# A nanobody against the protein component of ribonuclease P

An arginine on a β-strand, with helices nearby, marked this site on the ribonuclease P protein component from Hyphomicrobiales. The binder was a 126-residue nanobody, numbered here sequentially along its chain.

Target sequence: MAMVSEPQDFARKLRRQATKPEDILWELVRNRRINGLKFRRQAPLLAYTVDFLCFERKLAIEIDGNQHLADRDYDAARSVEIESHGFVLIRFRNEEVLNDRDAVVAKIRAAAEAI

Starting nanobody: QVQLQESGGGLVQAGGSLRLSCAASGGTLSIGSVAWFRQAPGKAREFAAGIGIRIPLTDYEDSVKGRFTISRDNAKNTMYLQMNSLKPEDTAVYYCAAQRGGGITPSGSEGYYDYWGKGTQVTVSS

That arginine was the target's Arg91, on the strand running from Val88 to Arg93. The nanobody's CDR3 initially met this strand and the helical residues Arg72, Asp73, Ala76 and Glu83, while CDR2 reached Val88, Lys107, Ala111 and Ala114.

Nothing was measured in the lab: both the structures and the verdicts on each change were computed. Every variant was built on the best design so far, the incumbent, and replaced it only by ranking better.

## Arginine in place of Gly101, glutamate in place of Pro106

These CDR3 changes left predicted binding essentially unchanged, and the starting design stayed. Both original residues had only grazed the target. Arg101 now lay against target Val80 and formed a salt bridge with Glu83, while Glu106 paired with target Arg93 but sat beside the like-charged Glu96. The pose shifted, and the binder's Arg100 and Tyr112 left target Ala76 and Asp64, so gains and losses may have cancelled.

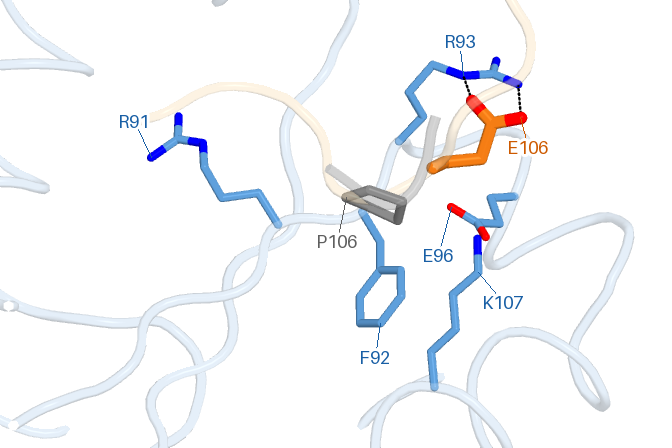
Glutamate (orange) in place of Pro106 (gray), with target Arg91, Phe92, Arg93, Glu96 and Lys107 in blue. Each close-up shows one of several predicted models, with close polar atoms joined by dashes; only those that persist from model to model count as bonds in the text.

## Isoleucine in place of Gly103

With isoleucine at this CDR3 position, the variant ranked better and became the incumbent. Glycine had used its backbone to hydrogen-bond with target Glu83 and Leu89. Isoleucine gave up those bonds and nestled against target Ser79, Leu89 and Arg91, probably burying nonpolar surface that glycine could not.

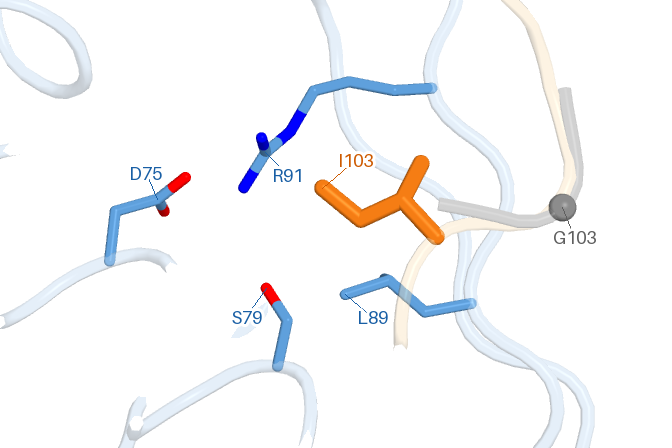
Isoleucine in place of Gly103, the old binder overlaid on the new pose, with target Asp75, Ser79, Leu89 and Arg91.

## Glutamate in place of Asp114

Lengthening this CDR3 acid reduced predicted binding. Aspartate had formed a salt bridge with target Arg72, whereas glutamate merely rested against it. The extra methylene probably put the carboxylate out of position.

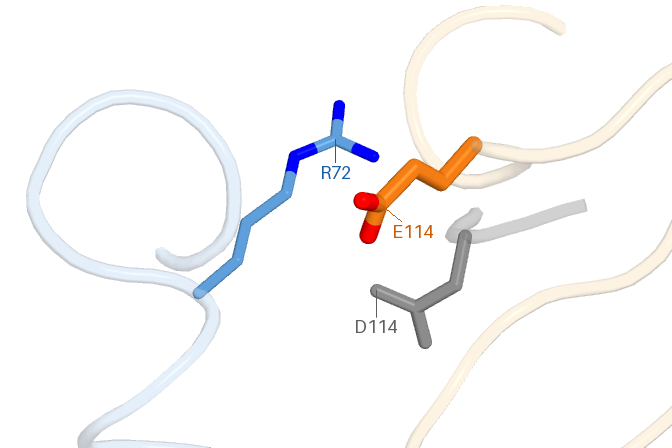
Glutamate in place of Asp114, with target Arg72.

## Phenylalanine in place of Arg54

This CDR2 variant came out far behind in the prediction. Arginine had only brushed target Glu83 and Val88, yet with phenylalanine the complex could not be placed reliably. Such light contacts did not explain so large an effect.

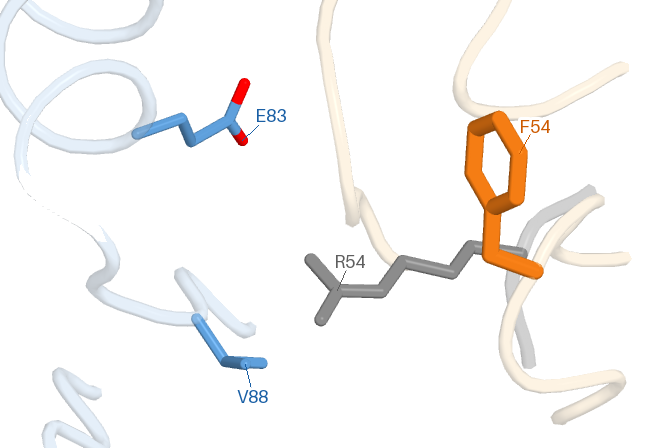
Phenylalanine in place of Arg54, with target Glu83 and Val88.

## Serine in place of Arg54 and of Tyr113

The double-serine variant ranked worse. In CDR2, Ser54 lost arginine's light touch on target Glu83 and Val88; in CDR3, neither residue at position 113 held a lasting contact. The binder's Ile103 traded its side-chain packing for backbone hydrogen bonds with target Leu89 and Arg91. Neither serine could be blamed individually.

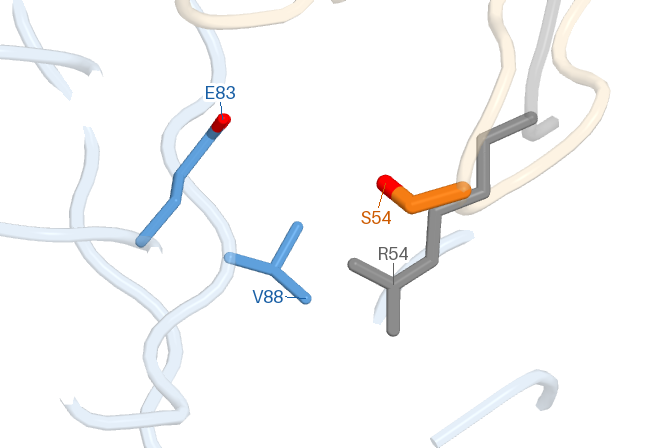
Serine in place of Arg54, with target Glu83 and Val88.

## Tyrosine in place of Gly111, phenylalanine in place of Tyr113

Together, these CDR3 changes were expected to reduce affinity. Where glycine had skimmed target Leu69 and Arg72, Tyr111 leaned on His68 and Arg72 and hydrogen-bonded to Asp75 and the Leu69 backbone. Phe113 just reached target Arg72. However, the pose moved, pulling the binder's Ile103 off target Ser79 and Arg91, and Ile104 off Val88. The new contacts may have cost more valuable ones.

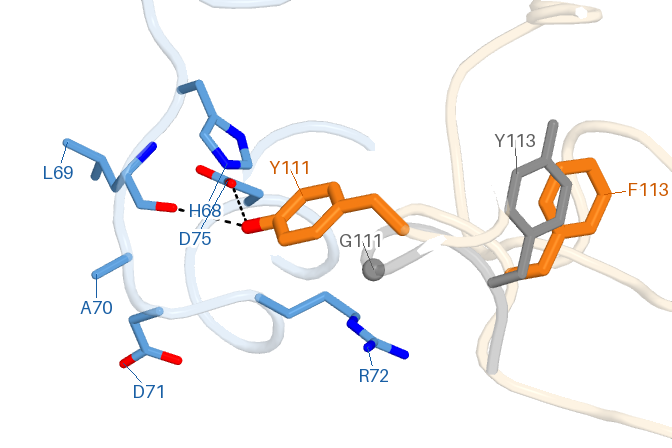
Tyrosine in place of Gly111 and phenylalanine in place of Tyr113, with target His68, Leu69, Arg72 and Asp75.

## Methionine in place of Arg54

Methionine at this CDR2 position also ranked worse. It grazed target Glu83 and Val88 just as arginine had, so the contacts offered no explanation. Every replacement here had removed a positive charge, suggesting that attraction to Glu83 mattered even without a salt bridge.

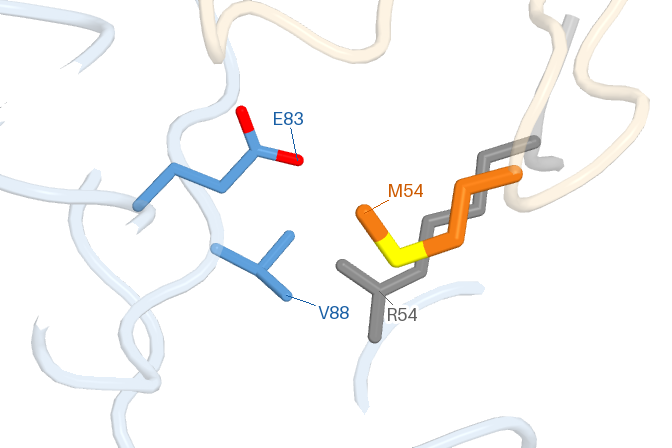
Methionine in place of Arg54, with target Glu83 and Val88.

## Phenylalanine in place of Gly102, aspartate in place of Tyr112

Predicted binding fell sharply with this CDR3 pair. Phe102 exchanged glycine's backbone hydrogen bond to target Glu83 for packing against Ser79, Val80 and Glu83. Tyr112 had covered target Asp64, His68 and Leu69, hydrogen-bonding to Asp64 and the Gly65 backbone. Aspartate instead paired with target Arg72 and brought a negative charge near Asp64. Losing the tyrosine was a plausible cause, though it was not isolated.

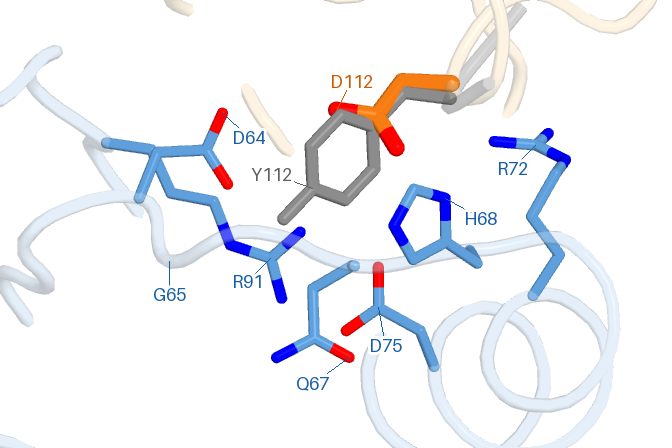
Aspartate in place of Tyr112, with target Asp64, Gly65, His68, Arg72 and Arg91.

## Phenylalanine in place of Arg54, isoleucine in place of Thr105

This combination of CDR2 and CDR3 changes ranked far worse. Arg54 had lightly touched target Glu83 and Val88, and Thr105 had rested on Ile90 and hydrogen-bonded to the Arg91 backbone. No dependable pose emerged afterwards. Phe54 alone had done the same, so little could be learned about Ile105.

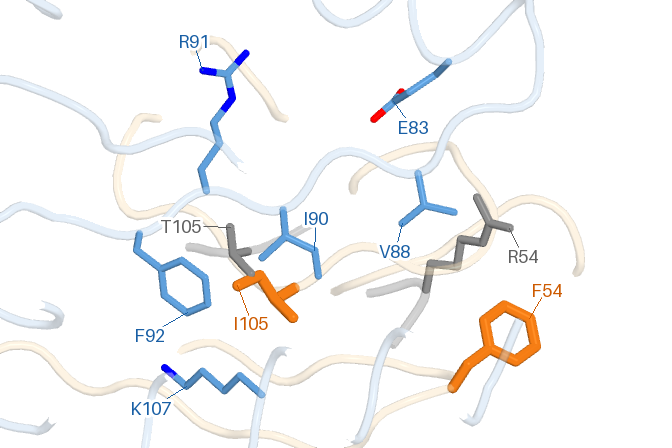
Phenylalanine in place of Arg54 and isoleucine in place of Thr105, with target Glu83, Val88, Ile90 and Arg91.

## Isoleucine in place of Leu57

Swapping isomers in CDR2 reduced predicted binding. Leucine had lain against target Lys107; isoleucine kept that contact and added Ala111. The contacts did not account for the drop, although β-branching may have suited the loop less well.

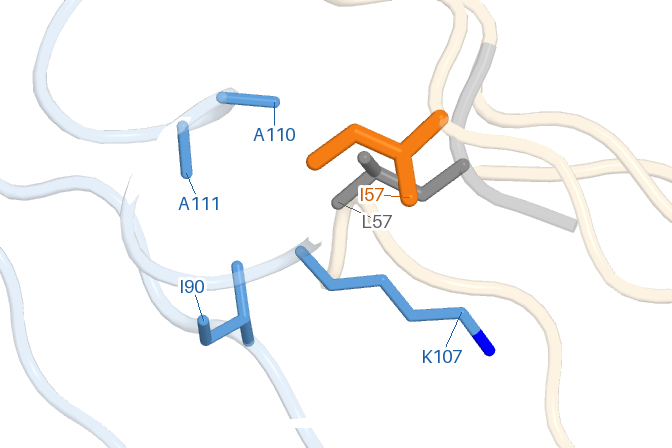
Isoleucine in place of Leu57, with target Ile90, Lys107, Ala110 and Ala111.

## Threonine in place of Ile55

Threonine here in CDR2 was expected to reduce affinity greatly. Isoleucine had sat against target Ala114, while threonine only skimmed Val88 and Leu89. The pose shifted, and the binder's Ile104 lost its packing on target Val88 and its backbone pairing with Leu89. A smaller, polar side chain was probably a poor anchor for this hydrophobic patch.

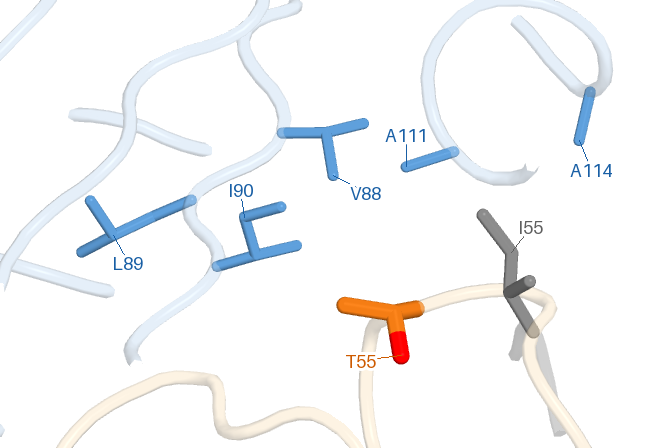
Threonine in place of Ile55, with target Val88, Leu89, Ile90, Ala111 and Ala114.

## Threonine in place of Ser109, glutamate in place of Gly111

This CDR3 pair came out ahead in the prediction, and both changes were carried forward. Neither made a firm contact: position 109 went from brushing target Leu69 to brushing Arg93, and Glu111 lost glycine's faint contact with Leu69 and Arg72.

The pose did shift. The binder's Ile103 gave up packing on target Ser79 and Leu89 but paired its backbone with Leu89 and Arg91, and Thr105 also paired with Arg91. This sheet-like arrangement may have explained the gain, although Ile103 had paired similarly in the double-serine variant without a net benefit.

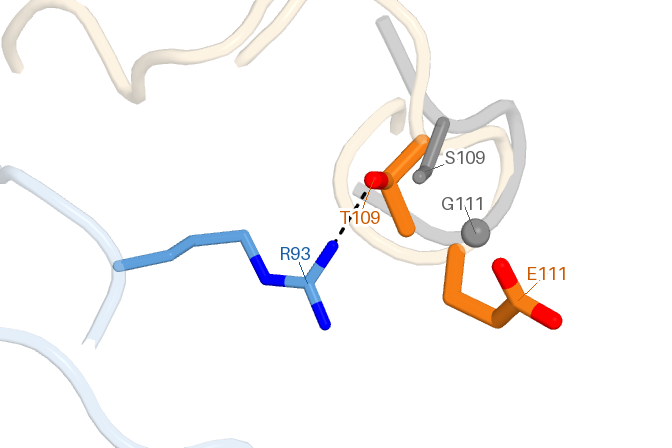
Threonine in place of Ser109 and glutamate in place of Gly111, the old binder overlaid on the new pose, with target Arg93.

## Valine in place of Thr105, tryptophan in place of Tyr112

These CDR3 changes put the variant far behind the new incumbent. Thr105 had paired its backbone with target Arg91 and Arg93, packed against Phe92 and Lys107, and hydrogen-bonded to Glu96 and Lys107. Valine, similar in shape but lacking the hydroxyl, hardly reached Arg91 and Lys107. Trp112 kept tyrosine's contact with target Leu69 and added Asp64 and His68, but left Arg93. The binder's Ile103 also lost its pairing with Arg91. The missing hydroxyl was a likely culprit, but tryptophan could have contributed.

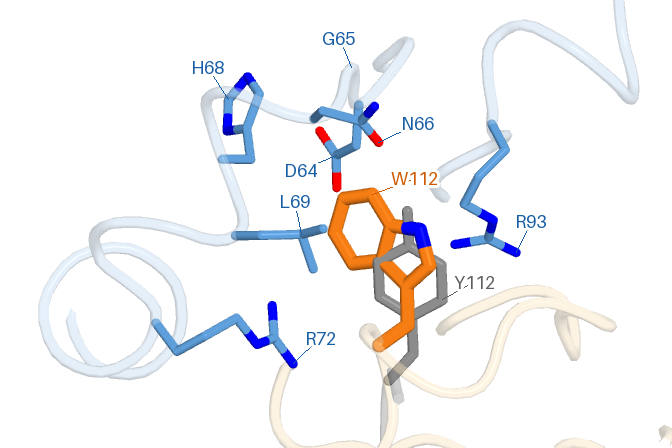
Tryptophan in place of Tyr112, with target Asp64, His68, Leu69 and Arg93.

## Lysine in place of Gln99

Lysine in this CDR3 position improved predicted binding and joined the incumbent. Glutamine had held no persistent contact, and lysine only came near the like-charged target Arg91, which did not explain the gain. The benefit may have been indirect: the binder's Tyr112 now packed against and hydrogen-bonded to target Asp64, and Glu111 made a backbone hydrogen bond to Arg72.

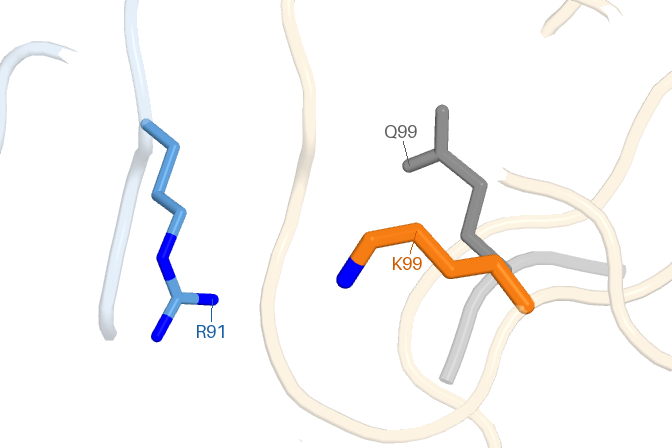
Lysine in place of Gln99, with target Arg91.

## Alanine in place of Asp59

Removing this CDR2 acid made the variant rank far worse. Aspartate had formed a salt bridge with target Lys107 while sitting near Glu96; alanine reached neither. The binder's Arg54 and Ile55 also slipped off target Glu83 and Ile115, and a new salt bridge from Lys99 to target Asp75 did not compensate. Holding Lys107 apparently outweighed any repulsion from Glu96.

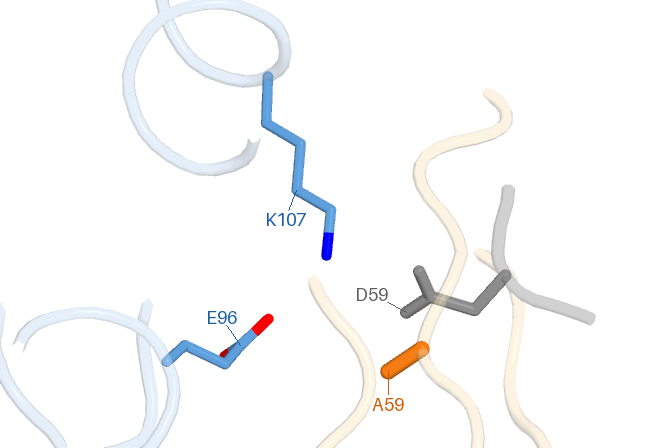
Alanine in place of Asp59, with target Glu96 and Lys107.

## Glutamate in place of Pro106

Made alone on this incumbent, the CDR3 change reduced predicted binding. Proline had packed against target Arg93 and Glu96. Glutamate met only the like-charged Glu96, and the binder's Thr105 lost its backbone pairing with target Arg93 and its hydrogen bond to Lys107. Charge repulsion was plausibly uncompensated here, since the salt bridges of the earlier double variant were absent.

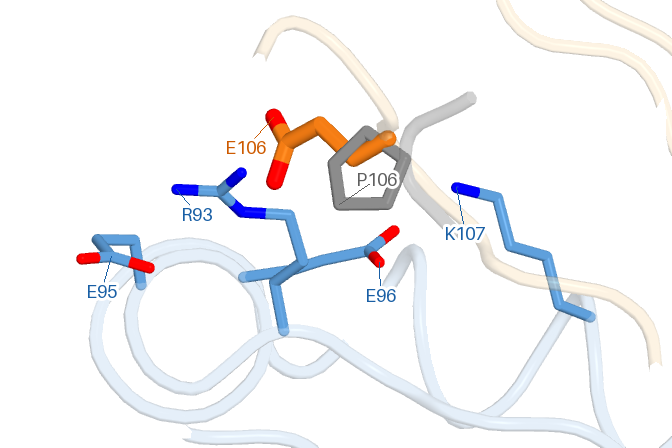
Glutamate in place of Pro106, with target Arg93, Glu95, Glu96 and Lys107.

## The overall best design

The best design carried Lys99, Ile103, Thr109 and Glu111, all in CDR3. It ranked far better than the start, with a confidently predicted interface.

Final nanobody: QVQLQESGGGLVQAGGSLRLSCAASGGTLSIGSVAWFRQAPGKAREFAAGIGIRIPLTDYEDSVKGRFTISRDNAKNTMYLQMNSLKPEDTAVYYCAAKRGGIITPSGTEEYYDYWGKGTQVTVSS

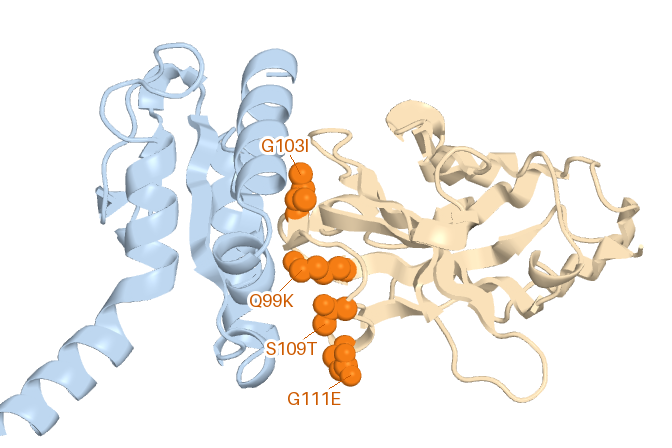
The final complex, target pale blue and binder pale orange, with side chains that differ from the start as orange spheres.

## What this target wants

The predictions favored a CDR3 running along the target strand, its backbone paired with Leu89, Arg91 and Arg93. That stretch of binder did best with hydrophobic Ile103 against target Ile90, the hydroxyl-bearing Thr105 by Glu96 and Lys107, and proline at 106. Further along, they favored Tyr112 between target Asp64, Leu69 and Arg93, and the short acid Asp114 for Arg72, though the changes at 105 and 112 were never isolated. Lys99 and the Thr109–Glu111 pair seemed to help indirectly.

In CDR2, the predictions favored positively charged Arg54 near target Glu83, hydrophobic Ile55 on Val88, Ala111, Ala114 and Ile115, and both Leu57 and acidic Asp59 at Lys107. They argued against neutral replacements at 54 or 59, a small polar residue at 55, isoleucine at 57, a longer acid at 114, and a new acid at 106 beside target Glu96.